A binder for this site on a TonB-dependent receptor from Alphaproteobacteria had to reconcile two kinds of chemistry. The site's strands and loops presented aromatic and aliphatic side chains, which favor burial, alongside a glutamate, an arginine and several polar groups, which are costly to take out of water without a partner.

Target sequence: MRASSTDPLSQFTVDVVFFSGTEQFATETYQVSATTWYMAEQQALHMSVGSAYDNSRIPDLSRTANVRAA

Starting design, an 80-residue helical minibinder: GKKEILEEAIDKIYYKVIKTFKKLRKKGYESPVAFKSIAKILNELEKLKDQPISEKKAKEMIKKAEKRVEEIIKRLIKQQ

All structures and binding effects described here were computed, not measured. Each mutant was made from the incumbent, the best design up to that point, and compared with it.

Y14F removed the hydroxyl from a tyrosine on binder helix 1 that hydrogen-bonded to target N55 and lay against N55 and R57. The mutation weakened the predicted interaction and was dropped. Phenylalanine kept both packing partners and added target I58, but lacked the hydrogen bond, which the extra contact apparently did not repay.

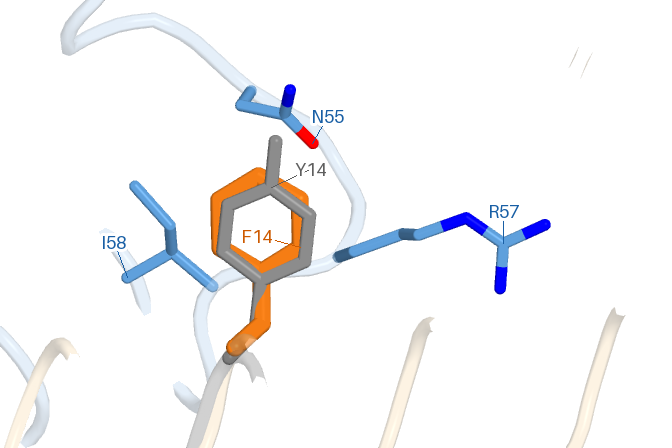
Y14F beside target N55, R57 and I58, with the old side chain gray, the new one orange and target residues blue. Here and below, any dashes link polar atoms that lie close in one sampled model; the description keeps to bonds found in a majority of the models.

F21V shrank a helix 1 residue that only grazed target F25. This mutant behaved in the predictions as a severely compromised binder and was discarded. Valine did rest against F25, while binder K22 lost its contact with that ring and gained a hydrogen bond to target S20. These shifts did not explain so large a loss, though valine's low helix propensity may have contributed.

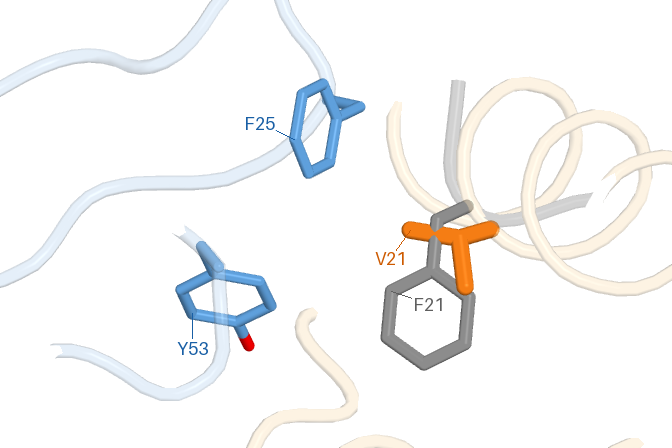
F21V with target F25 and Y53.

I10W put an indole on helix 1 where isoleucine had leaned on target R57. Following this mutation, the target was expected to be bound far worse than by the incumbent, so isoleucine stayed. The mutant could not be placed reliably on the target. The ring may have been too bulky for the space beside the arginine.

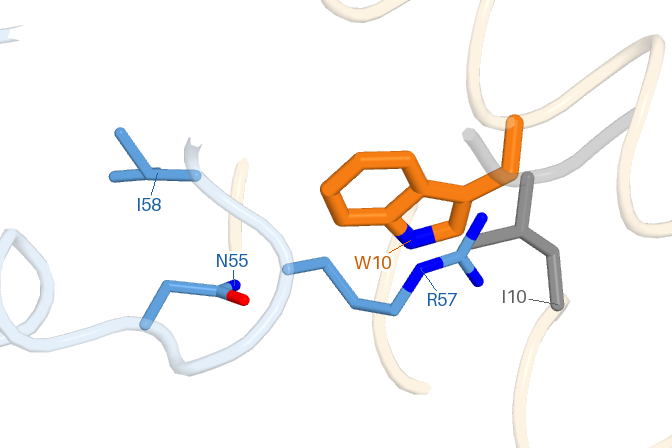
I10W with target N55, R57 and I58.

E7N replaced a helix 1 glutamate, salt-bridged to target R57, with a shorter, neutral amide. It strengthened the modelled interaction, and the mutant became the incumbent. N7 hydrogen-bonded to R57, with backbone participation as well, while packing was lost between binder Y14 and target N55 and between binder K36 and target A52. With binder D11 and E46 already pairing with the arginine, hydrogen bonding may have been worth more than another charge.

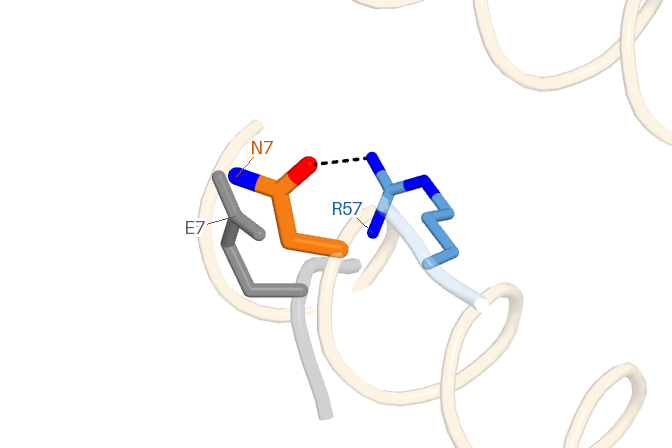
E7N next to target R57.

Y15H altered a helix 1 residue that just brushed target P59. The mutant was computed to be about equivalent to the incumbent and was not adopted. Histidine settled more closely against the proline, which suggested that this peripheral contact mattered little.

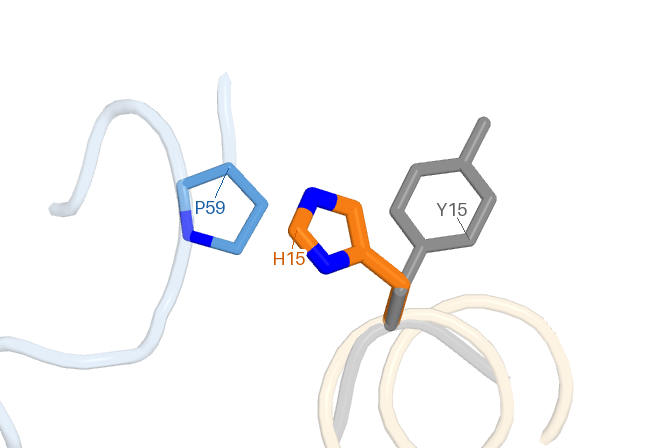
Y15H next to target P59.

K22R changed a helix 1 lysine that hydrogen-bonded to the backbone of target S20, formed a salt bridge with E23 and lay along S20, E23 and F25. Afterward, predicted binding was far worse than the incumbent's, and lysine was retained. Arginine still touched E23 and F25 but made neither polar interaction, and binder K26 also lost its salt bridge to E23. New packing by binder P32 on target Y53, and by binder F35 on target F25 and I58, did not compensate. The site probably depended on lysine's geometry as well as its charge.

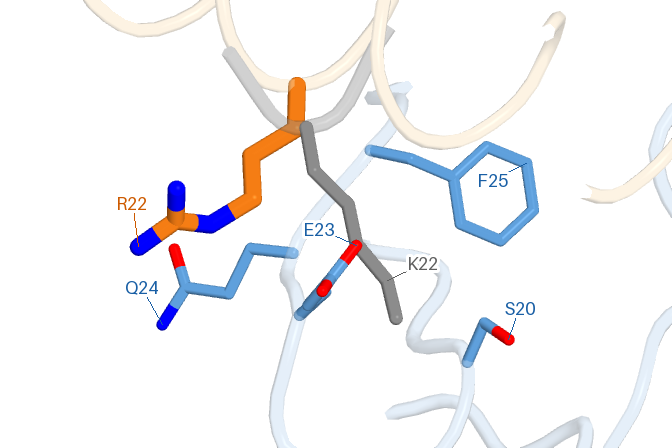
K22R among target S20, E23, Q24 and F25.

I10L exchanged the isoleucine resting on target R57 for its isomer. The mutation strengthened the predicted interaction, making E7N+I10L the incumbent. Leucine kept the R57 contact, and binder Y14 regained its packing against target N55. Moving the branch point away from the backbone plausibly suited both the helix and the fit, with no added bulk.

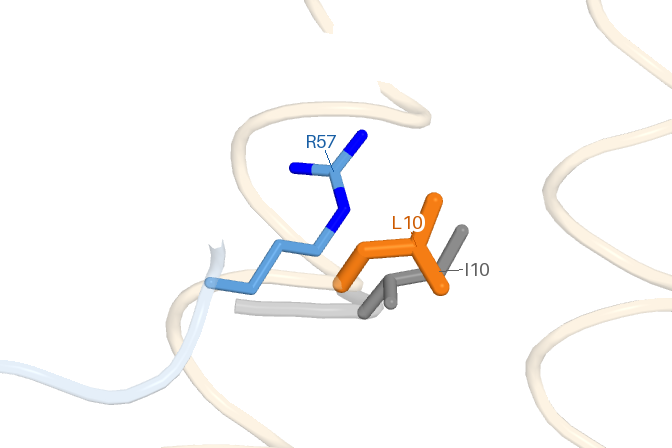
I10L next to target R57.

L10Y replaced that leucine, still against target R57, with a phenol ring. The mutant was modelled as a much poorer binder and was rejected. No dependable bound arrangement emerged. Taken with the tryptophan result, this suggested that position 10 had little room for a large aromatic side chain.

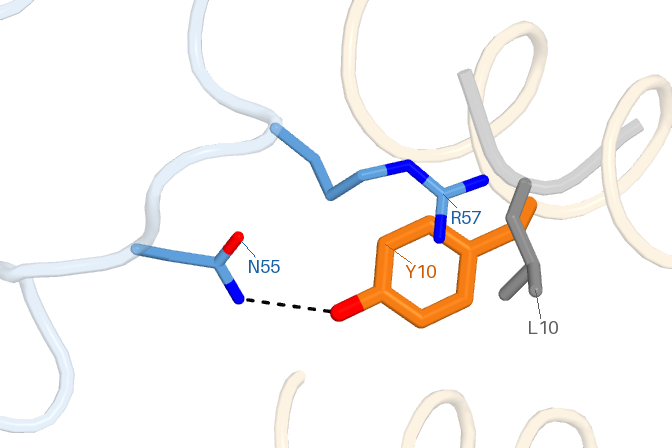
L10Y with target N55 and R57.

I18M lengthened a helix 1 side chain that sat against target F25 and I58. With methionine there, the target was expected to be bound less well, and the incumbent stood. Both contacts persisted, binder K22 gained a hydrogen bond to target S20, and binder E30 reached target A26. The contacts therefore did not account for the loss; flexible methionine may have been costlier to hold in place than compact isoleucine.

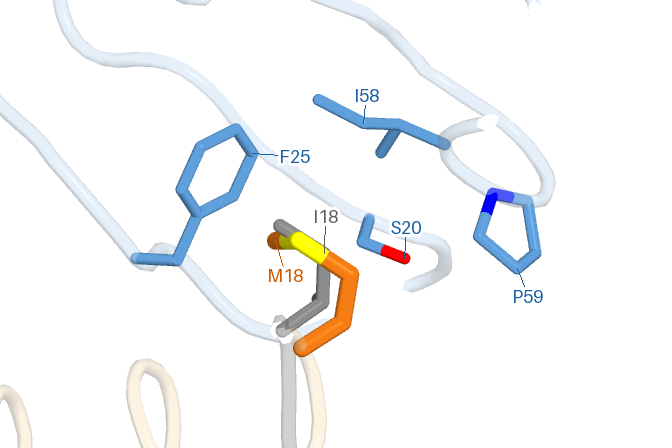
I18M among target S20, F25, I58 and P59.

D11L+F35V removed a helix 1 salt bridge to target R57 and shortened a helix 2 residue that covered target A52 and Y53. Together the mutations greatly weakened the computed interaction, and neither was kept. The binder's placement was too uncertain to assign contacts. Losing the charge pair, the aromatic surface or both could have been responsible.

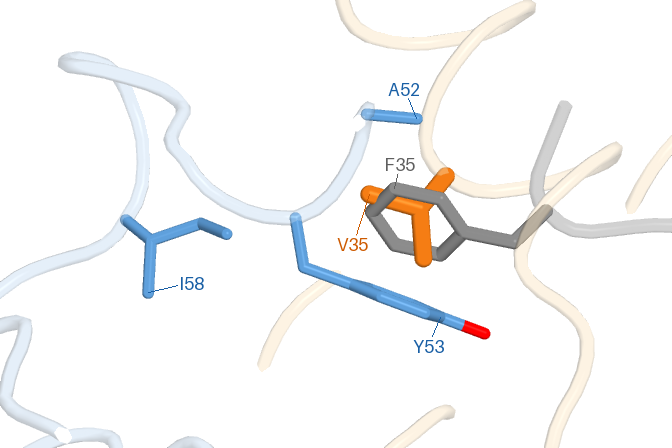
F35V, from D11L+F35V, with target A52, Y53 and I58.

Y14W+R25Y changed two helix 1 residues. Y14 had hydrogen-bonded to target N55 and contacted N55 and R57, while R25 had hydrogen-bonded to target Q24 and T27 and stretched over Q24, F25 and A26. The mutant behaved as an improved binder in the predictions, and both mutations joined the incumbent. W14 gave up the hydrogen bond but spanned N55, R57 and I58, and Y25 reproduced the arginine's contacts. Binder F35 gained target F25, whereas binder N7 lost its backbone hydrogen bond to target R57 and binder K22 its salt bridge to target E23.

The broad indole may have repaid the missing hydroxyl where phenylalanine had not, or tyrosine may have held the strand with less flexibility than arginine. Neither mutation was tested alone, so the credit belonged to the pair.

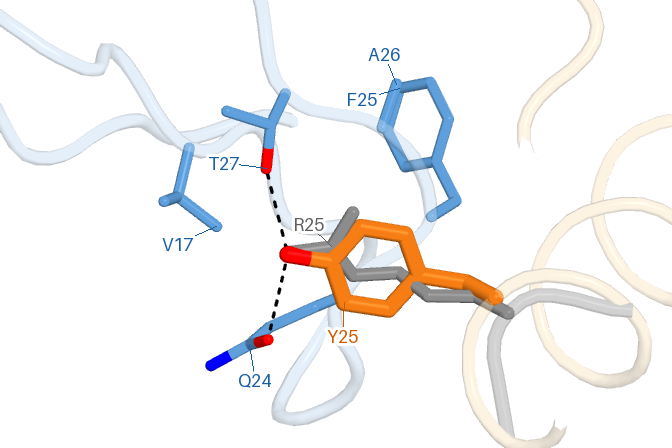
R25Y, from Y14W+R25Y, with target V17, Q24, F25, A26 and T27.

F21P placed proline within helix 1, at the residue in glancing contact with target F25. Following the change, predicted binding fell far below the incumbent's, and phenylalanine stayed. No trustworthy complex was obtained. Proline lacks a backbone amide hydrogen and, like valine, is a poor helix former, so it probably disturbed the helix carrying most of the interface.

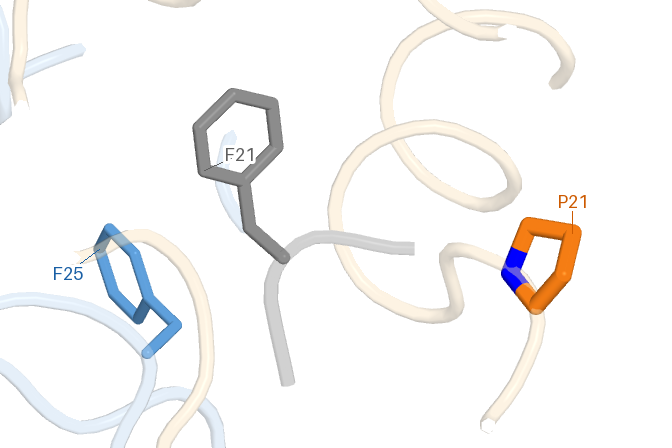
F21P laid onto the earlier design's pose, beside target F25.

E46W replaced a helix 2 glutamate that formed a salt bridge with target R57. It left the predicted interaction about where it was and was not carried forward. Tryptophan scarcely reached R57, binder W14 lost target I58, and binder K49 no longer sat near the like-charged arginine. Relief of that repulsion may have offset the lost contacts.

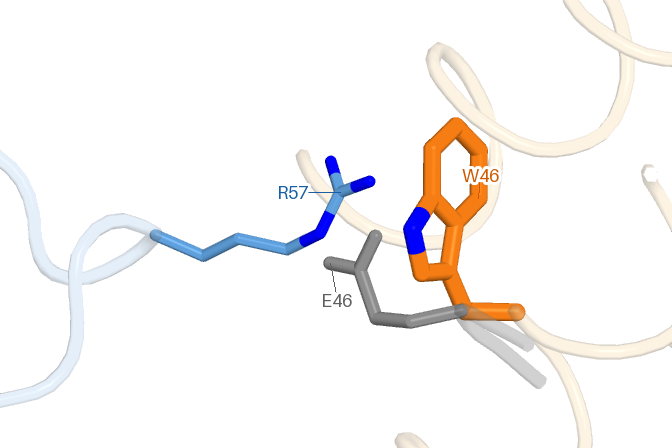
E46W next to target R57.

I18Q introduced an amide where isoleucine met target F25 and I58. The mutant was computed to be a badly compromised binder and was set aside. Glutamine left both residues, instead hydrogen-bonding to target S20 and touching P59, and binder W14 also lost I58. Since methionine had kept the hydrophobic contacts and cost less, this patch appeared to need nonpolar cover.

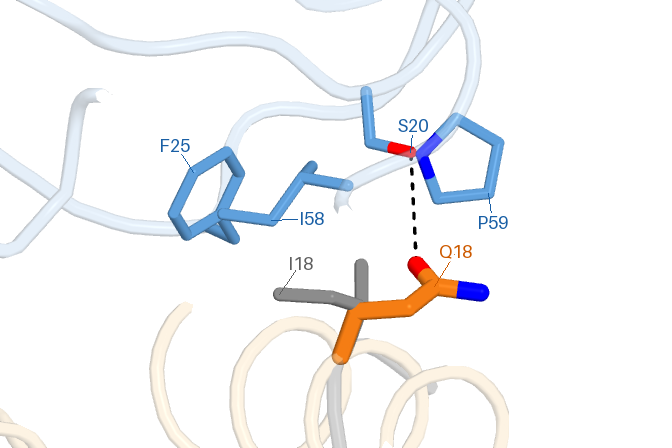
I18Q among target S20, F25, I58 and P59.

F35K put a charge on helix 2 in place of the ring lying against target F25, A52 and Y53. The target was then expected to be bound worse than by the incumbent, which remained unchanged. Lysine traded that packing for a hydrogen bond to the F25 backbone. Binder F21 closed on target F25, and binder N7 and K22 recovered their backbone hydrogen bond and salt bridge, respectively. The lost aromatic packing seemingly outweighed these gains.

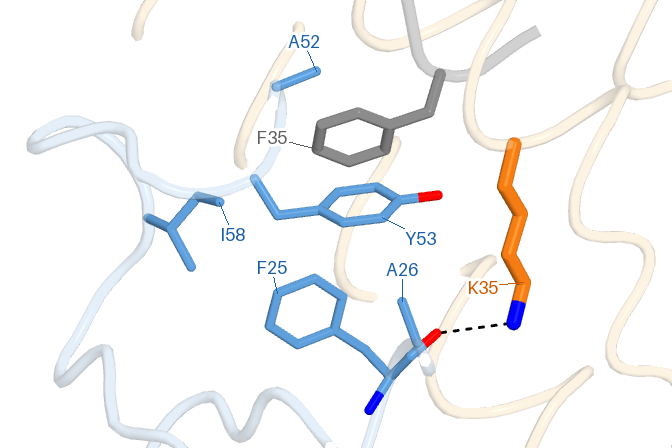
F35K with target F25, A26, A52, Y53 and I58.

F21H+K22Y changed neighbors on helix 1: F21 skimmed target F25, and K22 hydrogen-bonded to the backbone of target S20 while contacting S20 and E23. The pair sharply weakened the modelled interaction and was dropped. With no reliable binding geometry, the cause was unclear. Loss of the lysine would fit the K22R result, but histidine could also have contributed.

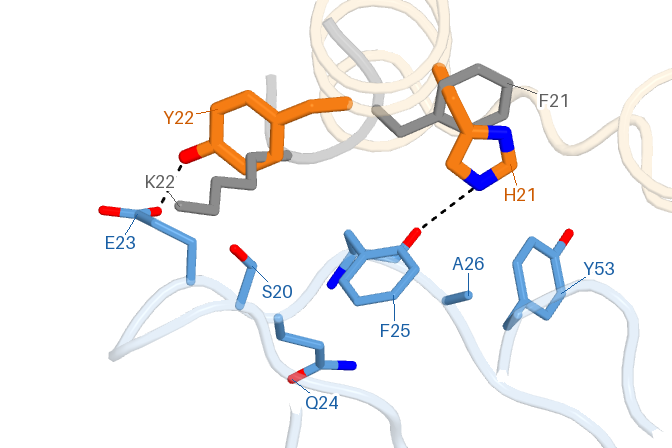
F21H+K22Y with target S20, E23, Q24, F25, A26 and Y53.

K22Y+P32I replaced the same lysine at target S20 and E23, along with a helix 2 proline that hardly met target Y53. This mutant behaved as a far poorer binder in the predictions and was not kept. Y22 touched only E23, and I32 contacted target E28 and Y53, with a backbone hydrogen bond to the latter. Binder K19 gained packing and a salt bridge with E23, but binder W14 lost target I58 and binder Y25 its hydrogen bond to target Q24. Losing the S20 backbone bond was a plausible cause, although the two mutations were not separated.

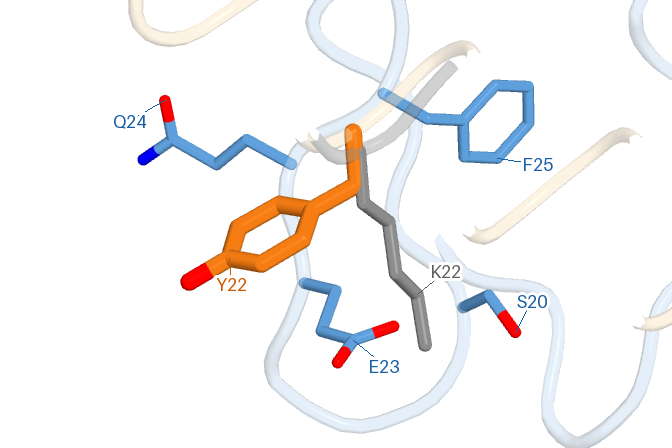
K22Y, from K22Y+P32I, with target S20, E23, Q24 and F25.

The best design overall was E7N+I10L+Y14W+R25Y, which had a confidently modelled interface and was predicted to bind far better than the start.

Final sequence: GKKEILNEALDKIWYKVIKTFKKLYKKGYESPVAFKSIAKILNELEKLKDQPISEKKAKEMIKKAEKRVEEIIKRLIKQQ

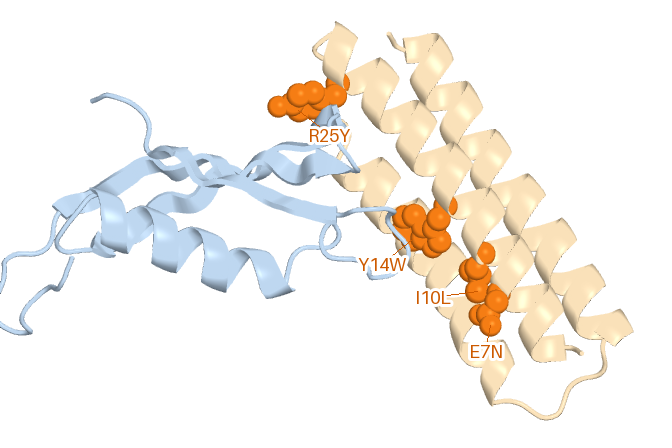
The final complex, with the target pale blue, the binder pale orange and the side chains at N7, L10, W14 and Y25 as orange spheres.

Around target R57, the predictions favored a binder with a neutral hydrogen-bonding amide at position 7 and leucine at 10. Binder D11 supplied a salt bridge but was never changed alone, and the one from E46 appeared replaceable. Tryptophan at 14 and tyrosine at 25 were favored as a pair, the first covering target N55, R57 and I58 and the second following the strand from Q24 to T27. The target's hydrophobic F25, A52, Y53 and I58 were best served by compact isoleucine at binder position 18 and phenylalanine at 35, and the backbone of target S20 by lysine at 22.

The predictions argued against large aromatics at binder position 10, simply removing the hydroxyl at 14, flexible or polar replacements at 18, lysine at 35, poor helix formers at 21, and even a charge-preserving arginine at 22.